Side-chain swaps in a minibinder against a Methylobacter DUF2383 protein

Our target was a DUF2383 domain-containing protein from Methylobacter, or possibly one domain of it: MHIETLNKLLKDELSSVETYQQVLEKIQEDATLGDAAYITPIYEEHKEAAASLQGQIRNLGGTPSEDSGAWGTWAEIVQGGANMLGKGAALKALQEGEKSGAEDYEEALQESDLPEEARSLIQTKLLPAQQSHIRTLERLLDVAAA

We started from this 78-residue minibinder: SDDDDDDDDDEGSDKRFFRRKFVQIGLLIQDYRERAAELKAEGDEEGIAALTEESEDALLDIMREIFARFKEIEARER

Computed backbone of the complex, before any changes:
Amino acid sequence: MHIETLNKLLKDELSSVETYQQVLEKIQEDATLGDAAYITPIYEEHKEAAASLQGQIRNLGGTPSEDSGAWGTWAEIVQGGANMLGKGAALKALQEGEKSGAEDYEEALQESDLPEEARSLIQTKLLPAQQSHIRTLERLLDVAAA
Amino acid sequence: SDDDDDDDDDEGSDKRFFRRKFVQIGLLIQDYRERAAELKAEGDEEGIAALTEESEDALLDIMREIFARFKEIEARER
Repeated sequence: MHIETLNKLLKDELSSVETYQQVLEKIQEDATLGDAAYITPIYEEHKEAAASLQGQIRNLGGTPSEDSGAWGTWAEIVQGGANMLGKGAALKALQEGEKSGAEDYEEALQESDLPEEARSLIQTKLLPAQQSHIRTLERLLDVAAA
Repeated sequence: SDDDDDDDDDEGSDKRFFRRKFVQIGLLIQDYRERAAELKAEGDEEGIAALTEESEDALLDIMREIFARFKEIEARER
């Protein structure tokens, strides 16, 4: 039960890593698609989150998931949005994925028997970081609309 | 087929759902391209901006449905 919950969160973070990596690669090819200075810290935080969840899963005797499952669709939607509708659509798609991940963290915290170390990691680091990404993307969207 | 509508055959239902959503995205893109070209030919910049916002909202609605289905699939695997 707890391993499955942590692996669900890990799949979310692995999808974020894949998605932001692709976004940064596109910005490197065409800087008008986004601002790497604001995106790179988010990418690095998702990598750190994935590593933290992998460590928690191993500490509990589980095997960390190695793939994001069906979340690869998120990366395709973000890139399609940028290609079809521009940077605003891509930023909106990134923010929606971050909101979905935050909901998963909030649901995990409702489990009364979640191990204390995992609960603390989520409460003090992972969920706050996810919420900060949502706010950063909101500010980027405000600038893009101007 | 009717054989894929069995309550215990969730994998077939999931595949049909995702296929339908990707078809919806493709139709959205096609509709956007056709309507945007008409508005561009008319020089209707306000119309293009409104169409773009409408298309962005439609894309996000499809994305939300995809995420909701993925969460439902993971709940069944517990």

The site was mostly helical. The target offered a nonpolar stretch, including Trp71, Trp74, Ile77, Leu85 and Ala93, bordered by charged residues such as Lys8, Lys92, Glu96, Glu103 and Asp104. The binder laid its third helix along this surface, with support from its second. All structures and binding effects were computed, and none was measured. Every swap was in the binder.

1. The first mutant had phenylalanine in place of Leu59, which grazed target Ile77 and Gly81, and leucine in place of Met63, which lay against target Trp74, Ile77, Ala93 and Glu96. It showed essentially unchanged predicted binding, so we kept the starting design. Phe59 covered more of the target, including Leu85, Ala89 and Ala93, while Leu63 let go of target Trp74 and Ile77. The effects may have cancelled.

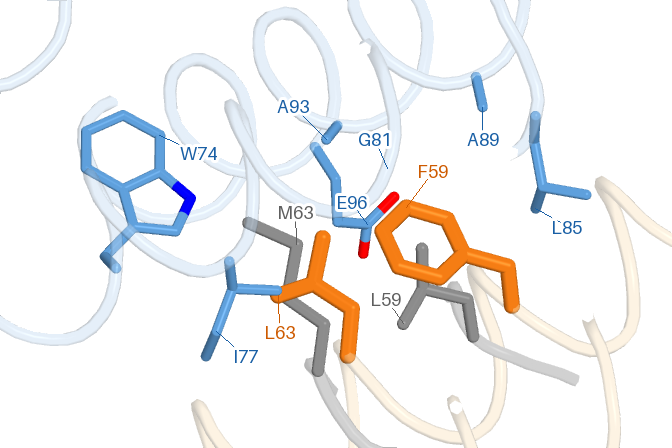
Phe59 and Leu63 near target Trp74, Leu85 and Ala93, with old side chains gray, new ones orange and target residues blue. Dashes in these pictures mark polar contacts in a single prediction; a bond that most other predictions lack is treated as absent in the text.

2. Next came methionine in place of both Thr52 and Leu60, and tyrosine in place of Arg78. Leu60 had rested on target Lys92, while the others only brushed the target. The predicted outcome, against the starting design, was a loss. The complex could not be modelled reliably, so no contacts explained it.

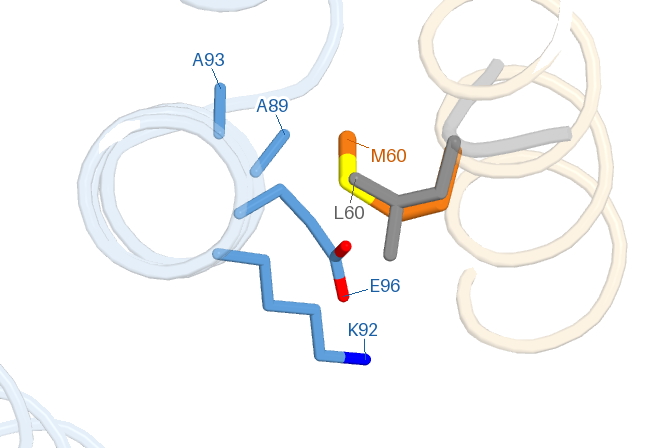
Methionine in place of Leu60, near target Lys92 and Glu96.

3. This mutant had lysine in place of Glu56, isoleucine in place of Leu60 and tyrosine in place of Phe70. The first two had met target Lys92, Glu56 through a salt bridge, and Phe70 had touched target Ala70 and Trp71. The set was predicted to be detrimental to binding. Its placement was uncertain, but a lysine facing target Lys92 could have turned attraction into repulsion.

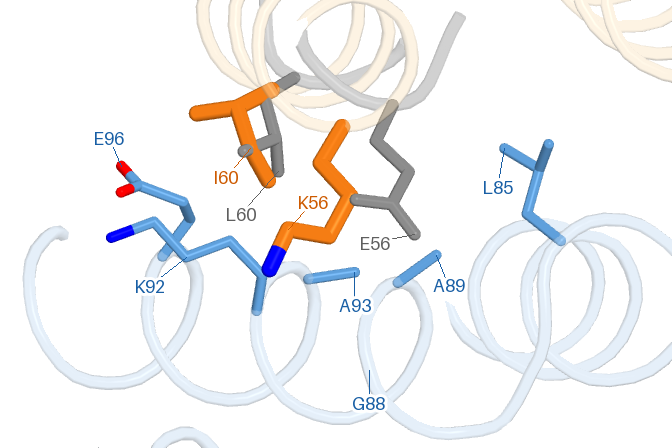
Lys56 and Ile60 near target Ala89 and Lys92.

4. We then had leucine in place of both Phe18, which had no steady partner, and Phe70, which sat on target Ala70 and Trp71. Interaction was predicted to be favored, and this became the best design so far. Leu70 kept only target Trp71, which binder Lys71 and Glu74 now also touched, and binder Asp57 paired with target Lys92. Leu18 still lacked a partner. The helix may have settled differently, though neither swap could be credited alone.

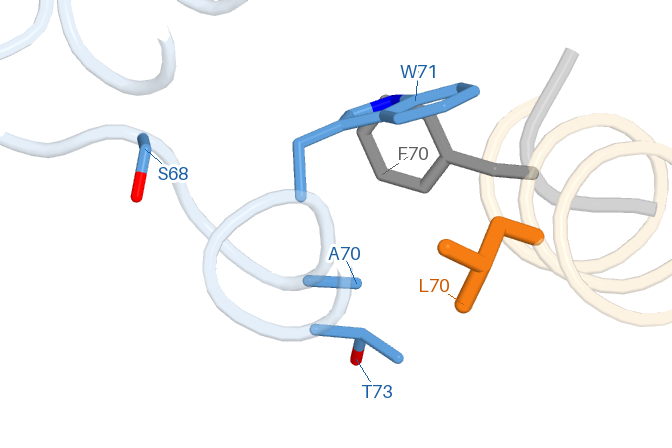
Leucine in place of Phe70, near target Ala70 and Trp71.

5. Glutamine went in place of Glu53, which skimmed target Lys92, and tryptophan in place of Glu74, which hydrogen-bonded to target Trp71. The mutant showed greatly reduced predicted binding. No dependable arrangement emerged, and perhaps the bulky ring fitted poorly at this polar edge.

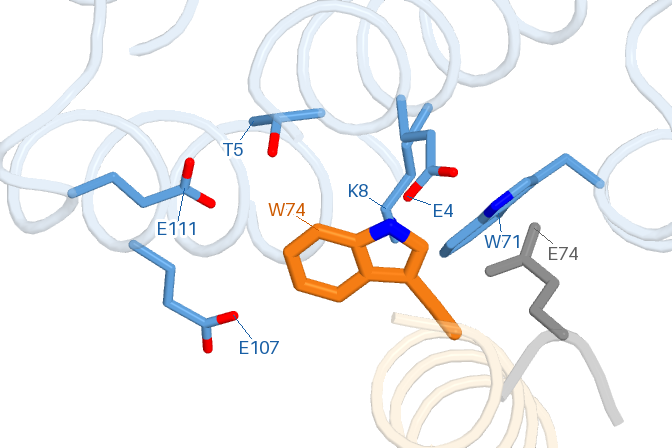
Tryptophan in place of Glu74, near target Lys8 and Trp71.

6. Here we had isoleucine in place of Ser55, leucine in place of Glu56 and alanine in place of Leu59. Ser55 and Leu59 had leaned on target Leu85, and Glu56 had bridged to target Lys92. The computed outcome, against the best design so far, was a heavy loss. The binder found no clear seat, plausibly because a salt bridge and nonpolar bulk vanished together.

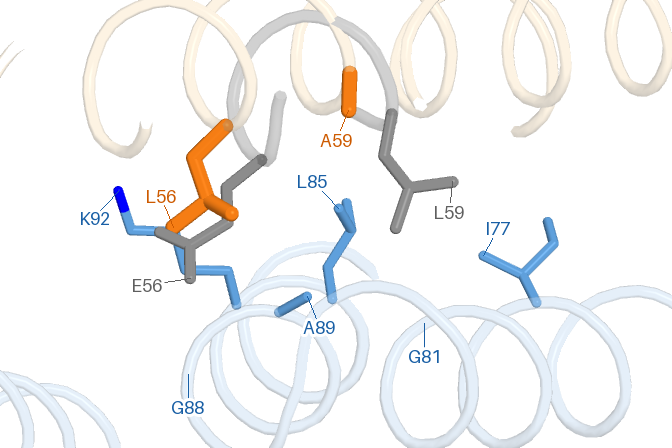
Leu56 and Ala59 near target Leu85 and Lys92.

7. The next mutant carried arginine in place of Phe22, isoleucine in place of Phe67 and aspartate in place of Ala75. Phe22 had touched target Thr73, Glu76 and Ile77, Phe67 had spanned target Trp71, Trp74, Glu96, Gly97 and Ser100, and Ala75 had no lasting contact. The swaps were predicted to be beneficial, and all were carried forward. Arg22 formed a salt bridge with target Glu76, as did Asp75 with target Lys8, while Ile67 held both tryptophans and Glu96. Matching charges around a preserved nonpolar center probably helped.

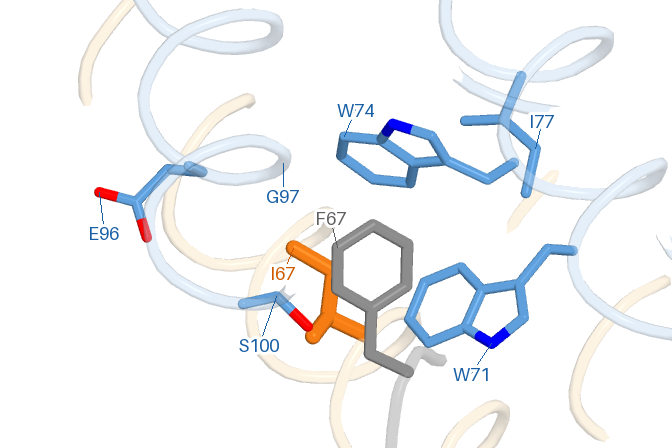
Isoleucine in place of Phe67, near target Trp71, Trp74 and Glu96.

8. Then came tyrosine in place of Arg64, which paired with target Glu96, and glutamine in place of Ile67, which lay against target Trp71 and Trp74. Interaction was predicted to be strongly disfavored. The structure was unreliable, but removing a charge pair and setting an amide against aromatic rings could both have been costly.

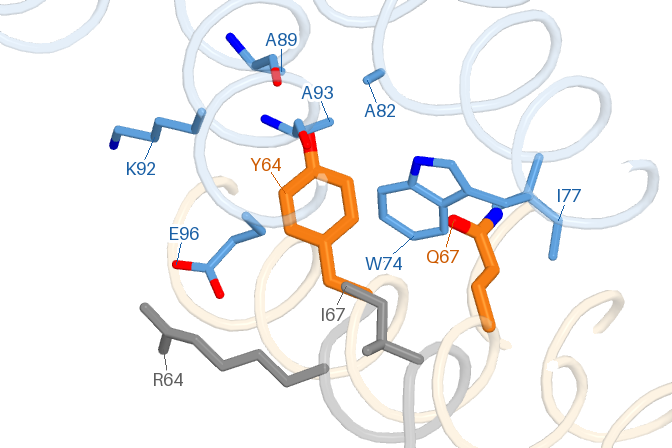
Tyr64 and Gln67, laid onto the earlier design's pose, near target Trp74 and Glu96.

9. Glycine went in place of Ile25, which grazed target Ile77 and Gly81, and glutamate in place of Leu59, which touched target Ala82 and Leu85. The mutant showed sharply reduced computed binding. It could not be positioned with confidence. Burying a charge may have hurt, and glycine may have loosened the second helix.

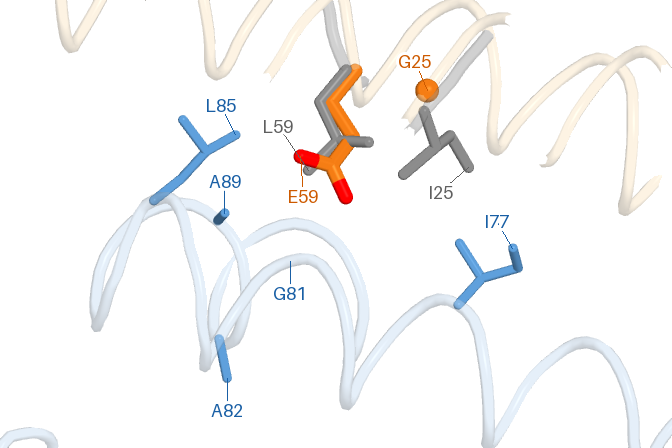
Gly25 and Glu59 near target Ile77, Ala82 and Leu85.

10. This mutant had lysine in place of Leu60, tryptophan in place of Ile67 and histidine in place of Lys71. On the target, Leu60 had touched Lys92 and Glu96, Ile67 both tryptophans, and Lys71 had bonded to Ser100, Glu103 and Asp104. The predicted outcome was a large loss. Lys60 bridged to target Glu96 and Trp67 kept the tryptophans, but His71 lost those polar bonds and binder Arg22 left target Glu76. The broken pairs probably outweighed the new one.

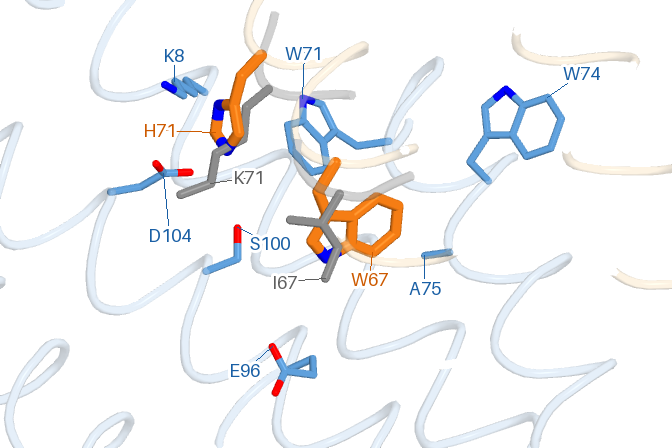
Trp67 and His71 near target Trp71, Trp74, Ser100 and Asp104.

11. Phenylalanine in place of Leu59 and leucine in place of Met63 returned, now with glutamine in place of Arg78. Leu59 had touched target Ala82 and Leu85, Met63 a patch including target Trp74, Ile77 and Ala93, and Arg78 nothing consistently. The trio was predicted to benefit binding, giving a new best design so far. Phe59 spread over target Gly81, Leu85 and Ala89, where small residues presumably left room for a ring. Leu63 held target Ala93 and, this time, Trp74, while Gln78 reached target Glu4. Either Gln78 or the intervening swaps could explain the difference from the first mutant.

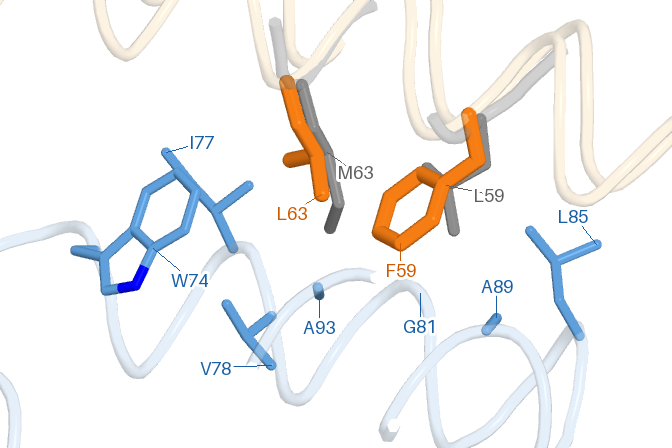
Phe59 and Leu63 near target Trp74, Gly81, Leu85 and Ala93.

12. Next we had glycine in place of Ile29, which rested on target Met84 and Leu85, and valine in place of Leu60, which met target Lys92 and Glu96. Interaction was computed to be favored, and both swaps stayed. Gly29 scarcely reached the target and Val60 kept both partners, while binder Leu28 gained target Leu85 and binder Phe59 gained target Ala93. Trimming may have let these neighbors settle closer.

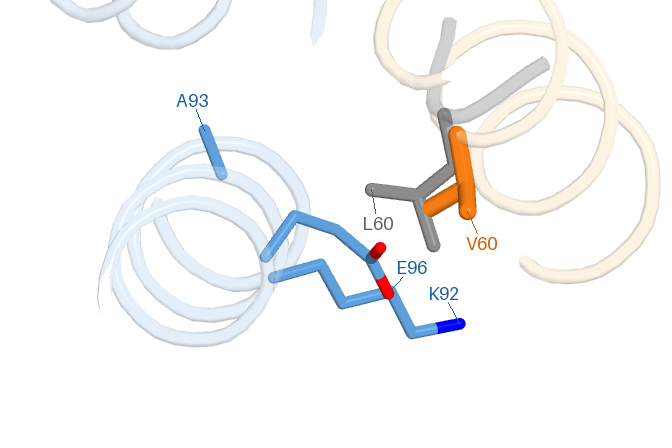
Valine in place of Leu60, near target Lys92 and Glu96.

13. Isoleucine went in place of Leu28, which touched target Leu85, and arginine in place of Glu56, the partner of target Lys92. The mutant showed reduced predicted binding. Both new residues kept their neighbors, but the salt bridge disappeared. That was the likely cause, since every mutant lacking Glu56 fared worse, although none changed it alone.

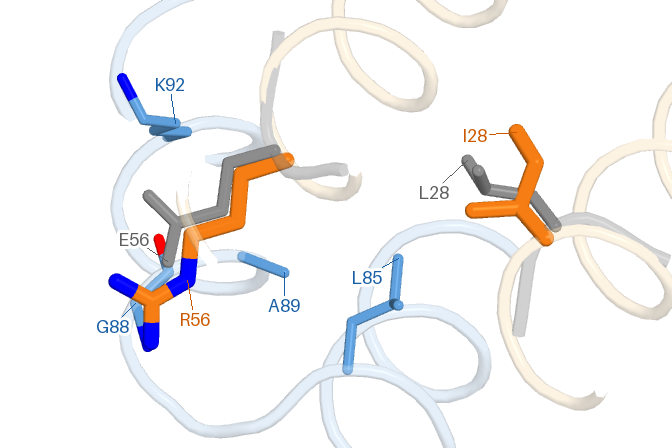
Ile28 and Arg56 near target Leu85 and Lys92.

14. Here we had glutamine in place of Arg64, which bridged to target Glu96 but sat near target Lys99, and threonine in place of Ile73, which touched target Ala70. The predicted outcome was a wash, and neither swap was kept. Thr73 retained its contact, and Gln64 hydrogen-bonded to target Glu96. Relief from the nearby positive charge may have offset the lost salt bridge.

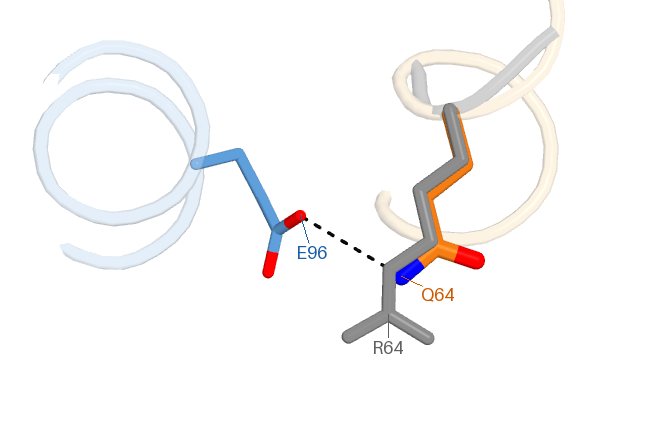
Glutamine in place of Arg64, near target Glu96.

15. Serine then went in place of both Gly26, which brushed target Met84, and Lys71, which bonded to target Ser100, Glu103 and Asp104. The pair was predicted to be neutral for binding and was not adopted. Both serines made only glancing contact. Lys71's bonds may have been worth little because water competed for them, so their loss alone probably did not explain the tenth mutant.

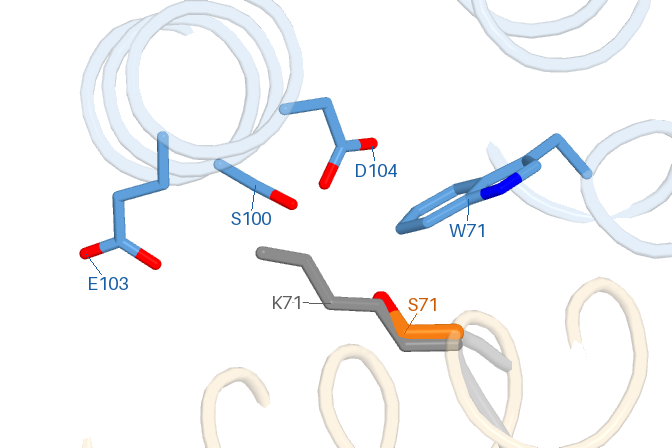
Serine in place of Lys71, near target Ser100, Glu103 and Asp104.

16. This mutant had histidine in place of Gln30, which skimmed target Met84, and phenylalanine in place of Leu70, which lay on target Ala70 and Trp71. Interaction was expected to be about unaffected, and the best design so far stood. His30 stayed peripheral, while Phe70 added target Trp74. Either nonpolar side chain apparently suited position 70.

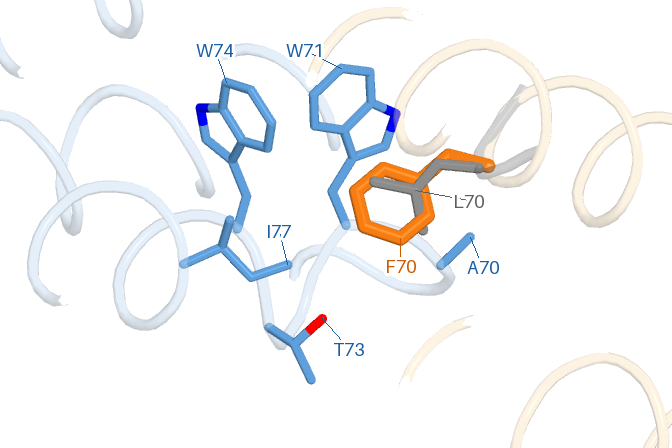
Phenylalanine in place of Leu70, near target Ala70, Trp71 and Trp74.

17. Tyrosine went in place of Leu63, which sat against target Trp74 and Ala93, and lysine in place of Leu70, which touched target Ala70 and Trp71. The mutant showed much weaker predicted binding. Tyr63 traded target Trp74 for Val78 and Glu96, and Lys70 lay against both target tryptophans. A bulky phenol and a charge were probably poor fits for this nonpolar center.

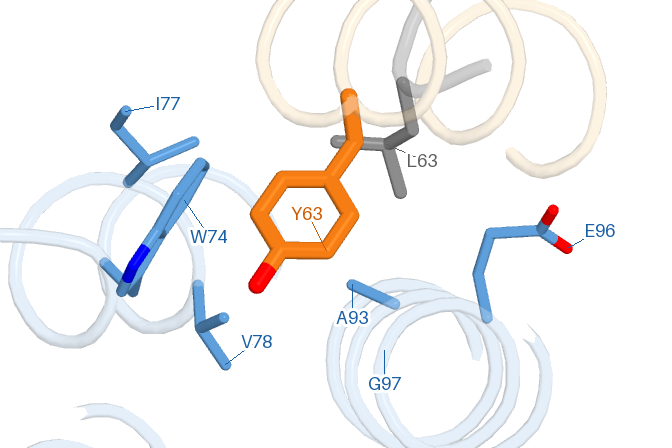
Tyrosine in place of Leu63, near target Trp74, Val78 and Ala93.

The twelfth mutant was the best overall, carrying its own swaps and those of the fourth, seventh and eleventh. It was predicted to bind far better than the start, through a confidently modelled interface: SDDDDDDDDDEGSDKRFLRRKRVQIGLLGQDYRERAAELKAEGDEEGIAALTEESEDAFVDILREIIARLKEIEDREQ

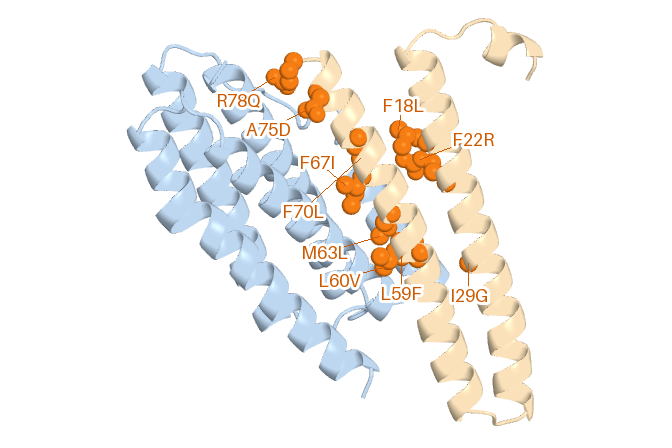
The final complex, with the target pale blue, the binder pale orange and side chains that differ from the start as orange spheres.

So what did this target want? Swaps always came in groups, so each preference is an inference. The predictions favored a nonpolar stripe on the binder's third helix: Phe59 over target Gly81, Leu85 and Ala89, a compact Val60 beside it, and Leu63, Ile66, Ile67 and leucine or phenylalanine at 70 around the target's two tryptophans.

Around that stripe they favored complementary charges, most consistently binder Glu56 opposite target Lys92, along with binder Arg22 opposite target Glu76 and binder Asp75 opposite target Lys8. Binder positions 64 and 71 tolerated glutamine and serine, respectively. The predictions went against mutants that removed Glu56, put alanine or glutamate at 59, brought polar groups into 63, 67 or 70, or placed tyrosine at 64 or tryptophan at 67 or 74.